# Mutating a minibinder against a bacterial TIR domain protein

The target was the CD-NTase-associated protein 12/Pycsar effector protein TIR domain-containing protein from Actinomycetes.

Target sequence: MDVERGSRLPSAGPSSRDIFVIHGRDEQVREPFFEFLRAVDLRPLEWEALVSGTGRTSPSLLDVVETALARAGAVVALLTPDDIVQLHPSLHQTGERTVETKPSLQPRPNVLVELGMALGICRDRTIIVEIGDLRPVADLGGINVIRFDGTEHTLGKLVQRLRSAGCPVDEGGNDWRSRRRFANLEAFGRKPE

Starting binder sequence: NADERERWVREALRELLSAMLEPLDDEGYAEAREEFRREFPADAAEIILEVFDEVAAEWRRRR

Computed backbone of the complex, before any changes:
């Protein structure tokens, strides 16, 4: 293996603690995830702030791309069961999959769009977290999702993914391991009925 | 480069929007379009809507 004289193989400069979080309307889920990220010494930020802008001149897609590439240590997409959906019964076909013949839950449209933007911009730093019983999301190039249940096991998977993305995770102490932070999320058991 | 990034964004959007579109009726479709226009910058919203309408047209042809 050859490394050029002044260029180092790792192209990352100082590791970023900024974690852009894509989320829907479930604040009971969002709040403890932000707390968890802080517990491992990271800085959770709203992904929506990148795309919506606050001034009269809205940021362009290029502005979003440049900001994400410059700042994001990772992007975490929280897929929560916010919307009830069902293919209309009059459109069911013989052999239709069960998920299409009954009500099911899926993330909000804007969450899925923001995830698509993040996957197109910085796929290797985008982490997908599924919460609850969700209608299947399309297979996006074999990206493994974390089916999060709030246990130490899935918290550990999330920490490992954040480290793999290059984030300066502080794994010290036991605070981030606590299941209490996620113990009572209604989303874990939410049903479309 | 920026052109490649846009192509990858469009490809990812096509996959995600296709999965989301199947359970939407006309009202859900219209609501999603309005929300995309409201929540995203104009050039991003244009790209999102182009992909969304293209996927919707393909899905309707299959039915």
């Amino acid at each position: 293996m050859d490394v050029e004289r002044g260029s180092r193989l790792p192209s990352a400069g100082p590791s970023s603690r900024d974690i852009f979080v894509i989320h829907g309307r479930d604040e009971q889920v969002r709040e403890p995830f932000f707390e968890f990220l802080r517990a491992v010494d990271l800085r959770p930020l709203e992904w929506e702030a990148l795309v919506s802008g606050t001034g009269r001149t809205s940021p362009s897609l290029l502005d979003v791309v440049e900001t994400a590439l410059a700042r994001a240590g990772a992007v975490v997409a929280l897929l929560t069961p916010d919307d009830i959906v069902q293919l209309h019964p009059s459109l069911h076909q013989t052999g239709e999959r069960t998920v299409e013949t009954k009500p099911s839950l899926q993330p909000r449209p804007n969450v899925l769009v923001e995830l698509g933007m993040a996957l197109g911009i910085c796929r290797d730093r985008t982490i997908i977290v599924e919460i609850g019983d969700l209608r299947p999301v399309a297979d996006l190039g074999g990206i493994n999702v974390i089916r999060f249940d709030g246990t130490e096991h899935t918290l550990g998977k999330l920490v490992q993914r954040l480290r793999s993305a290059g984030c300066p995770v502080d794994e010290g102490g036991n605070d981030w391991r606590s299941r209490r932070r996620f113990a009572n999320l209604e989303a874990f058991g939410r049903k479309p009925e | 480069n920026a052109d490649e990034r846009e192509r990858w964004v469009r490809e990812a959007l096509r996959e995600l929007l296709s999965a989301m579109l199947e359970p939407l009726d006309d009202e859900g479709y219209a609501e999603a379009r309005e929300e995309f226009r409201r929540e995203f910058p104009a050039d991003a919203a244009e790209i999102i809507l182009e992909v969304f309408d293209e996927v919707a047209a393909e899905w309707r042809r299959r039915r």

All structures and binding changes described here were predicted by computation, and none was observed experimentally.

## Variant 1

F to L at position 40 and D to Q at position 43 left a far weaker predicted binder than the starting design, which remained the incumbent. Binder loop residue F40 had rested against target V51, N110, V113, E114 and M117, while D43 in binder helix 3 hydrogen-bonded to the backbone of target L61. The variant could not be placed reliably. Leucine may have been too small for that largely hydrophobic patch, though the mutations were not separated.

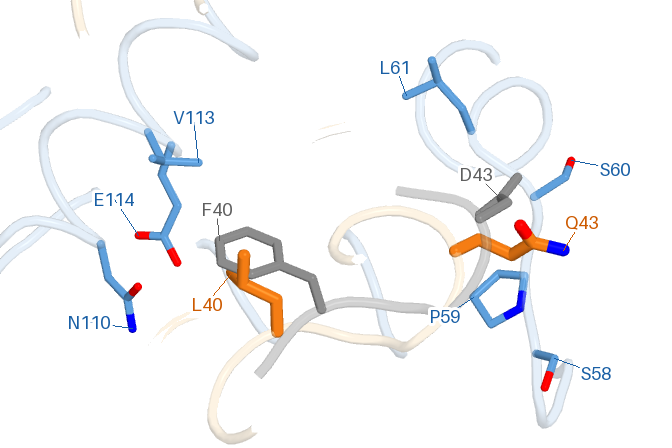
Binder F40 to L and D43 to Q (old side chains gray, new orange), with target residues including L61, V113 and E114 in blue. Throughout, dashed lines are the polar contacts of just the one model drawn; a bond that most other predictions lack is treated as absent in the text.

## Variant 2

Compared with the incumbent, the binder carrying R to A at position 5, E to A at position 15 and E to N at position 35 showed about the same predicted affinity, and was not kept. In binder helix 1, A5 touched target V65, giving up target L69 and a hydrogen bond to the I121 backbone. Binder position 15 stayed peripheral. In helix 2, binder N35 hydrogen-bonded to target N110 but lacked the salt bridge to target R108. The lost polar contacts therefore seemed dispensable in this combination.

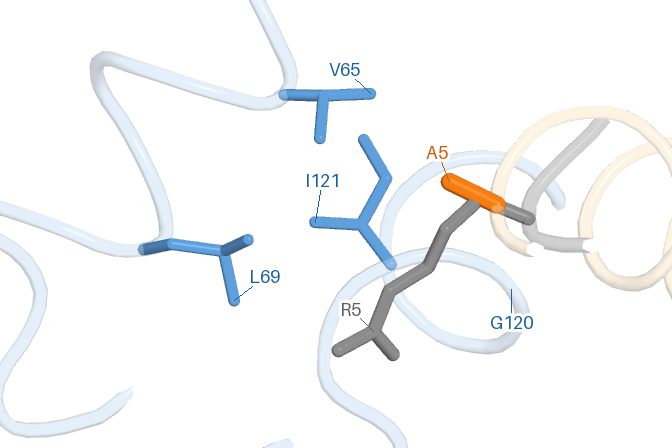
Binder R5 to A, with target V65, L69, G120 and I121.

## Variant 3

The computed effect of F to G at position 36 and E to F at position 39 was strongly unfavorable, and no dependable binding arrangement emerged. In helix 2, binder F36 had covered target P109, N110 and V113. Glycine offers no side chain and tends to destabilize helices, which may have outweighed any relief from removing binder E39's negative charge near target E48.

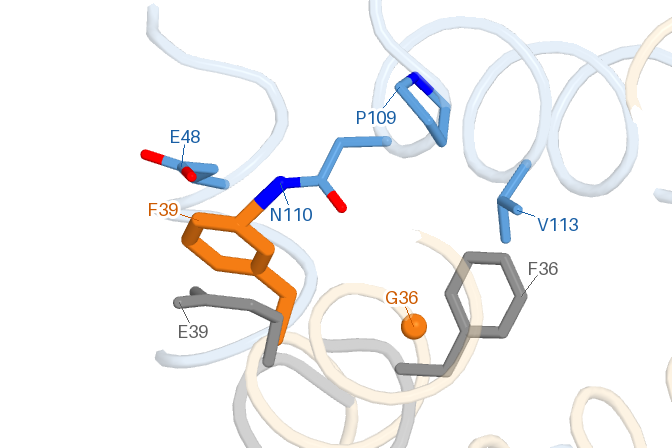
Binder F36 to G and E39 to F, with target E48, P109, N110 and V113.

## Variant 4

The binder carrying L to F at position 16, L to N at position 17 and E to D at position 35 fell far short of the incumbent in predicted binding. Binder L16 in helix 1 had met target L112 and L115, and binder L17 grazed target V113. Crowding by phenylalanine, lost hydrophobicity from asparagine and aspartate's shorter reach toward target R108 were all possible causes, but the modelled complex was too uncertain to distinguish them.

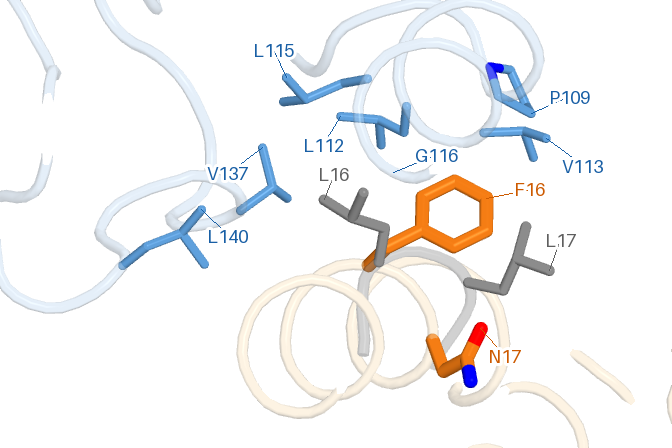
Binder L16 to F and L17 to N, with target L112, V113 and L115.

## Variant 5

Checked computationally, S to T at position 18 with F to W at position 40 looked like an upgrade, and both were carried forward. Binder position 18 made no lasting target contact either way. Binder W40 retained target V51, V113, E114 and M117, reached target L61 and hydrogen-bonded to target N110, making its larger ring system the likelier contributor. Elsewhere, binder R5 exchanged target L69 and its hydrogen bond to I121 for a salt bridge with target E66.

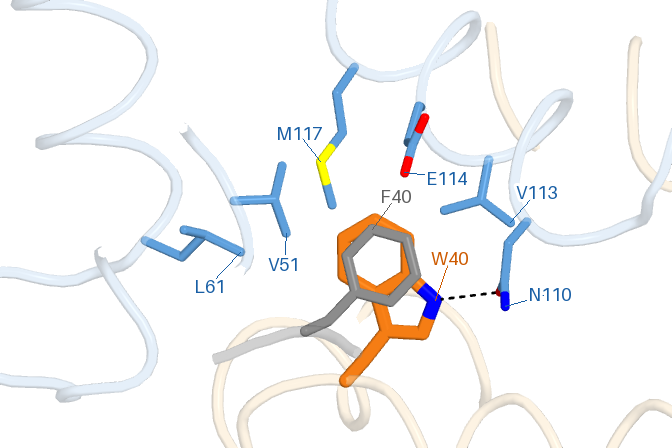
Binder F40 to W, with target V51, L61, N110 and M117.

## Variant 6

R to K at position 5 left a far weaker predicted binder than the new incumbent. Binder R5 had lain against target L62 and I121 and formed salt bridges with target D63 and E66; lysine kept only E66. Arginine's broad charged group may have suited this arrangement better. However, alanine had been tolerated in variant 2, so the lost contacts did not fully explain the drop.

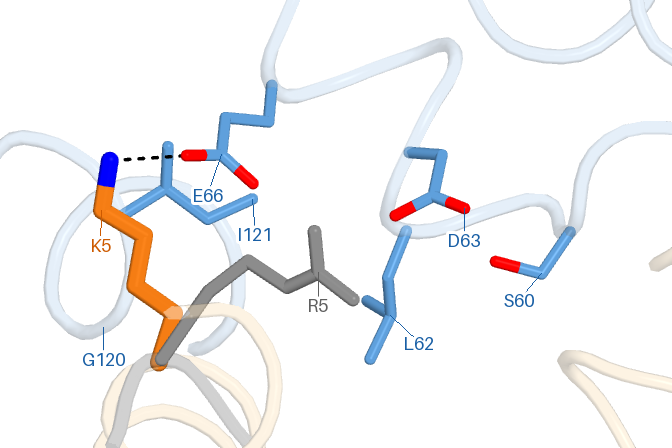
Binder R5 to K, with target L62, D63, E66 and I121.

## Variant 7

Relative to the incumbent, N to Y at position 1, L to I at position 16 and M to L at position 20 brought a large loss of predicted affinity. Binder Y1 formed no persistent contact, and binder L20 preserved methionine's contacts with target P109 and L112. Binder I16 exchanged target A138 for G116, L119 and L140, while binder W8 lost target G120. The contacts offered no clear explanation, although isoleucine's branching near the backbone may have disturbed helix 1.

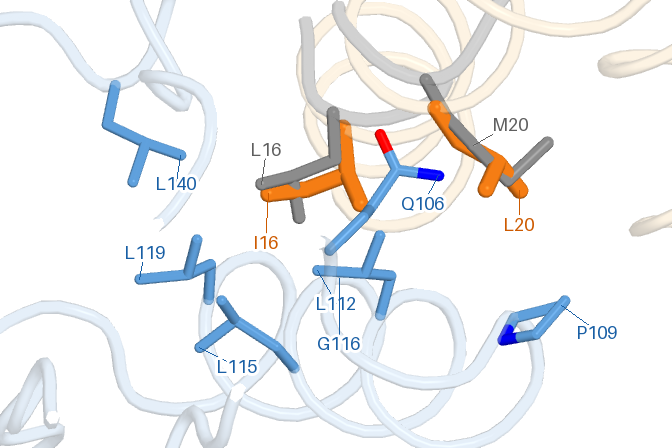
Binder L16 to I and M20 to L, with target P109, L112, L115 and L140.

## Variant 8

For A to M at position 19 with E to L at position 39, the modelled effect on binding was very unfavorable. Binder A19 had only skimmed the target's R135–A138 loop, whereas M19 reached target L140. Binder L39 still touched target N110 but could not make glutamate's hydrogen bond. The binder shifted, and its W40 contact and D43 hydrogen bond with target L61 disappeared, perhaps costing more than the new packing supplied.

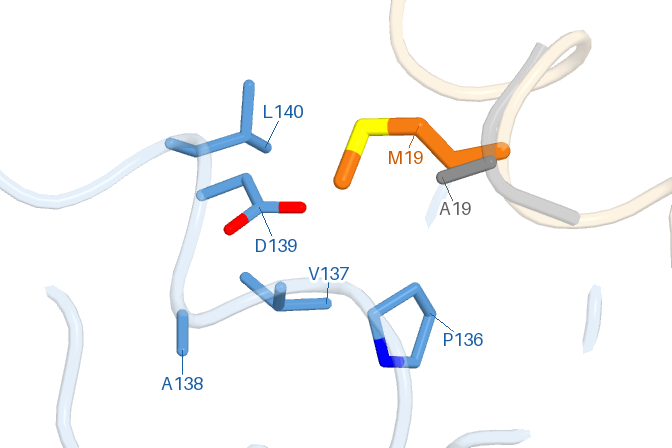
Binder A19 to M, with target P136 through L140.

## Variant 9

The binder carrying D to G at position 25 outperformed the incumbent in predicted binding and replaced it. This binder loop position had no steady target contact before or after, so the benefit was presumably indirect, perhaps through glycine easing the turn between helices. Binder F36 gained target M117, binder L16 lost target L112, and binder R5 returned from target E66 to L69 and the I121 backbone.

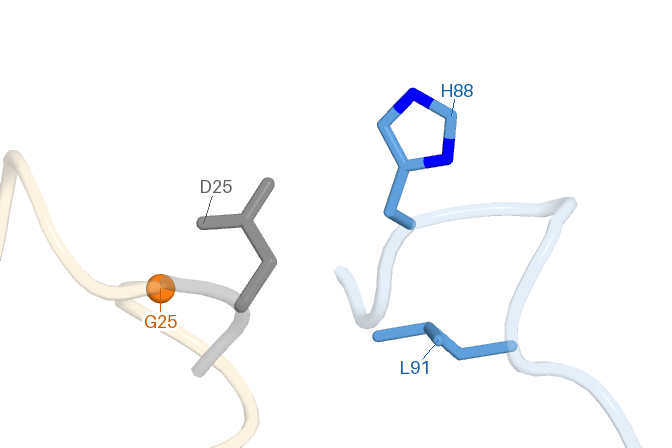
Binder D25 to G, with target H88 and L91.

## Variant 10

In the predictions, E to F at position 15, F to Y at position 36 and P to V at position 41 looked like a major downgrade. Binder F15 gained packing against target D139 and L140, but binder Y36 lost target M117. In the binder loop, V41 merely brushed target S58, where proline had fitted against target V51 and P59. These hydrophobic losses plausibly outweighed the gain at the edge.

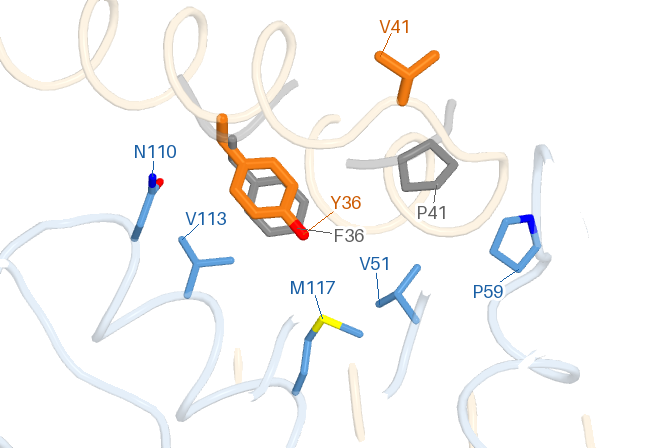
Binder F36 to Y and P41 to V, with target V51, P59, V113 and M117.

## Variant 11

L to E at position 16 and A to Q at position 44 produced a binder expected to be much weaker. Binder L16 had nestled against target L115 and L140, whereas E16 made only glancing contacts, consistent with the cost of putting a charge on a nonpolar surface. In helix 3, binder Q44 reached target V64 and moved its backbone hydrogen bond from target P59 to L61, with an unknown share in the outcome.

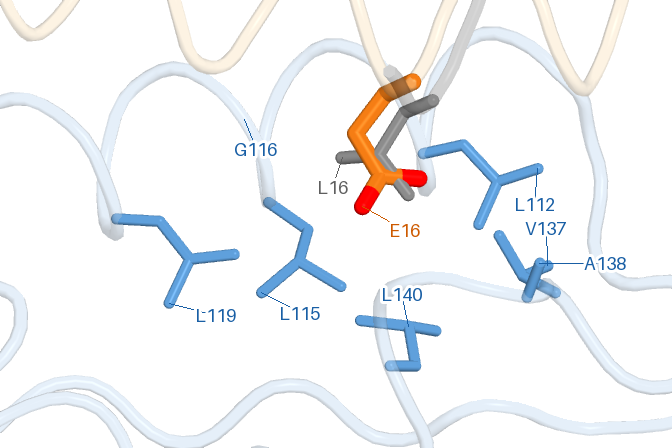
Binder L16 to E, with target L112, L115, L119 and L140.

## Variant 12

Against the incumbent, the binder with E to L at position 35, F to Y at position 36 and W to E at position 40 showed a steep loss of computed affinity and had no reliable placement. Binder W40 had engaged target W47, V51, V64 and M117 and hydrogen-bonded to target E114. Glutamate would probably sacrifice that packing and repel E114, while binder L35 could not form a salt bridge with target R108.

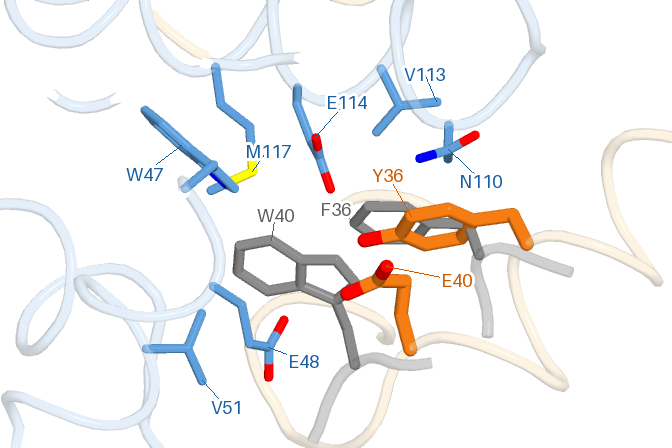
Binder W40 to E and F36 to Y, with target W47, V51, E114 and M117.

## Variant 13

Together, L to A at position 16, F to W at position 36 and E to S at position 39 were highly unfavorable for predicted binding. With no trustworthy complex to inspect, the causes remained speculative. Alanine may have left a gap beside target L115 and L140, tryptophan may have crowded target V113 and M117, and serine may have fallen short of target N110.

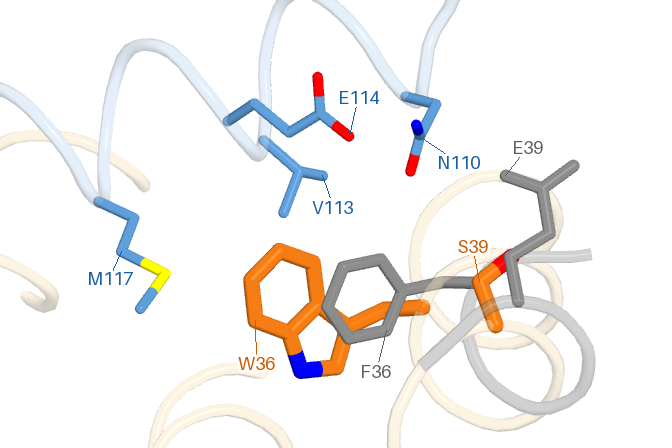
Binder F36 to W and E39 to S, with target N110, V113, E114 and M117.

## Variant 14

The binder carrying R to H at position 5, V to M at position 9 and A to K at position 19 surpassed the incumbent in modelled binding, and all three helix 1 mutations were kept. Binder H5 retained arginine's contacts, adding packing against target I121 and a hydrogen bond to the target G120 backbone. Binder M9 reached target L61, M117 and I121, where valine had met only G120. Binder K19 leaned on target V137 instead of A138. Fuller hydrophobic coverage was a plausible explanation, though no mutation was tested alone.

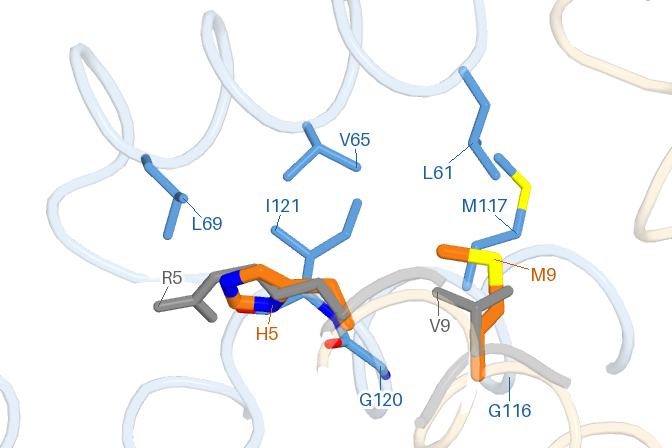
Binder R5 to H and V9 to M, with target L61, M117, G120 and I121.

## Variant 15

When modelled, P to T at position 41 with D to T at position 43 looked like a substantial downgrade. Binder T41 lost proline's packing against target V51 and P59, although binder A42 picked up P59. Binder position 43 remained marginal, and binder E35 lost its salt bridge with target R108. As in variant 10, removing proline's rigid ring may have loosened the loop.

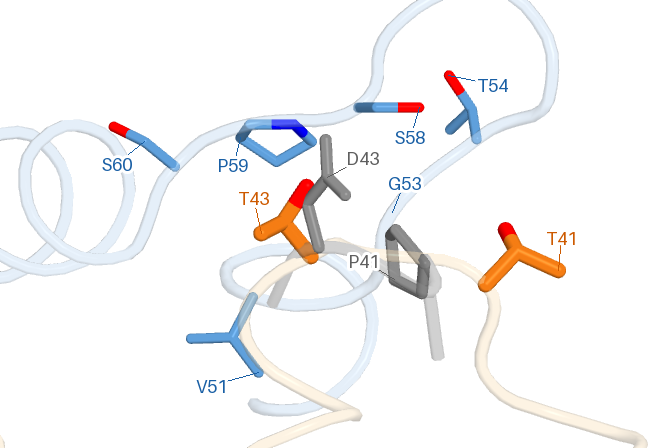
Binder P41 to T and D43 to T, with target V51, S58, P59 and S60.

## Variant 16

E to V at position 35, E to Y at position 39 and P to L at position 41 left a far weaker predicted binder, with no convincing fit to the target. The mutations removed the glutamates that had bonded to target R108 and N110, along with the proline beside target V51 and P59. Any of these losses could have contributed.

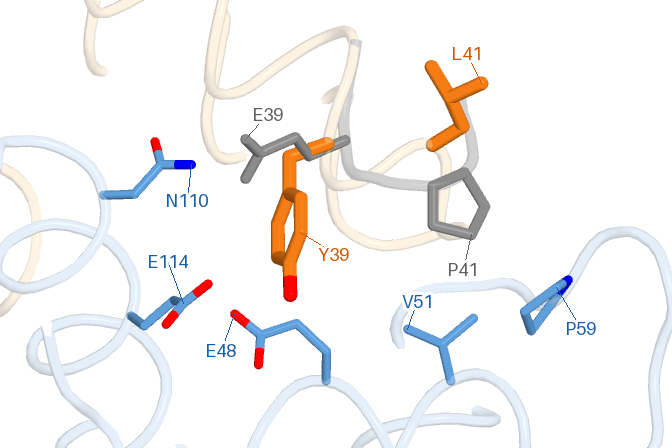
Binder E39 to Y and P41 to L, overlaid on the incumbent's pose, with target E48, V51, P59 and N110.

## What this target wants from a binder

The best design was variant 14, predicted to bind far better than the start. Its changed residues were H5, M9, T18, K19, G25 and W40.

Final sequence: NADEHERWMREALRELLTKMLEPLGDEGYAEAREEFRREWPADAAEIILEVFDEVAAEWRRRR

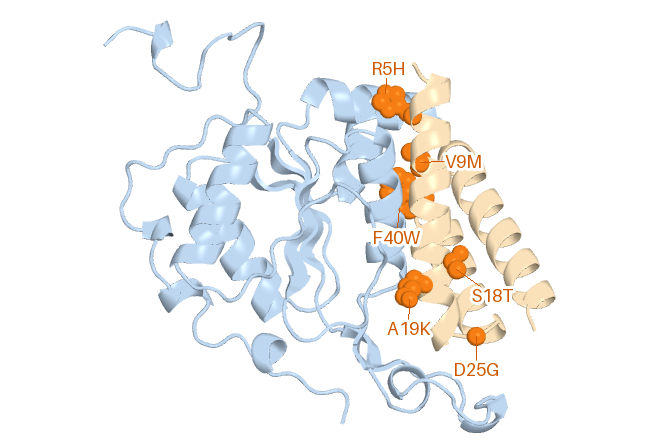
The final complex, with the target pale blue, the binder pale orange and side chains differing from the start as orange spheres.

The predictions favored hydrophobic coverage of the target's P109–I121 helical surface and neighboring V51 and L61. On the binder, that meant leucine at 16, phenylalanine at 36, a large aromatic at 40, preferably tryptophan, and proline at 41. Histidine at 5 and methionine at 9, favored together with lysine at 19, extended that coverage. Binder glutamates at 35 and 39 supplied polar contacts with target R108 and N110, although the salt bridge appeared negotiable. Away from the interface, glycine at binder position 25 helped on its own.

The predictions disfavored lysine at binder position 5, as well as every variant that put a charge at 16 or 40, shrank the aromatic at 40, or replaced L16, F36, E39 or P41. Apart from the lysine, those warnings came from combined mutations and were less certain for any single position.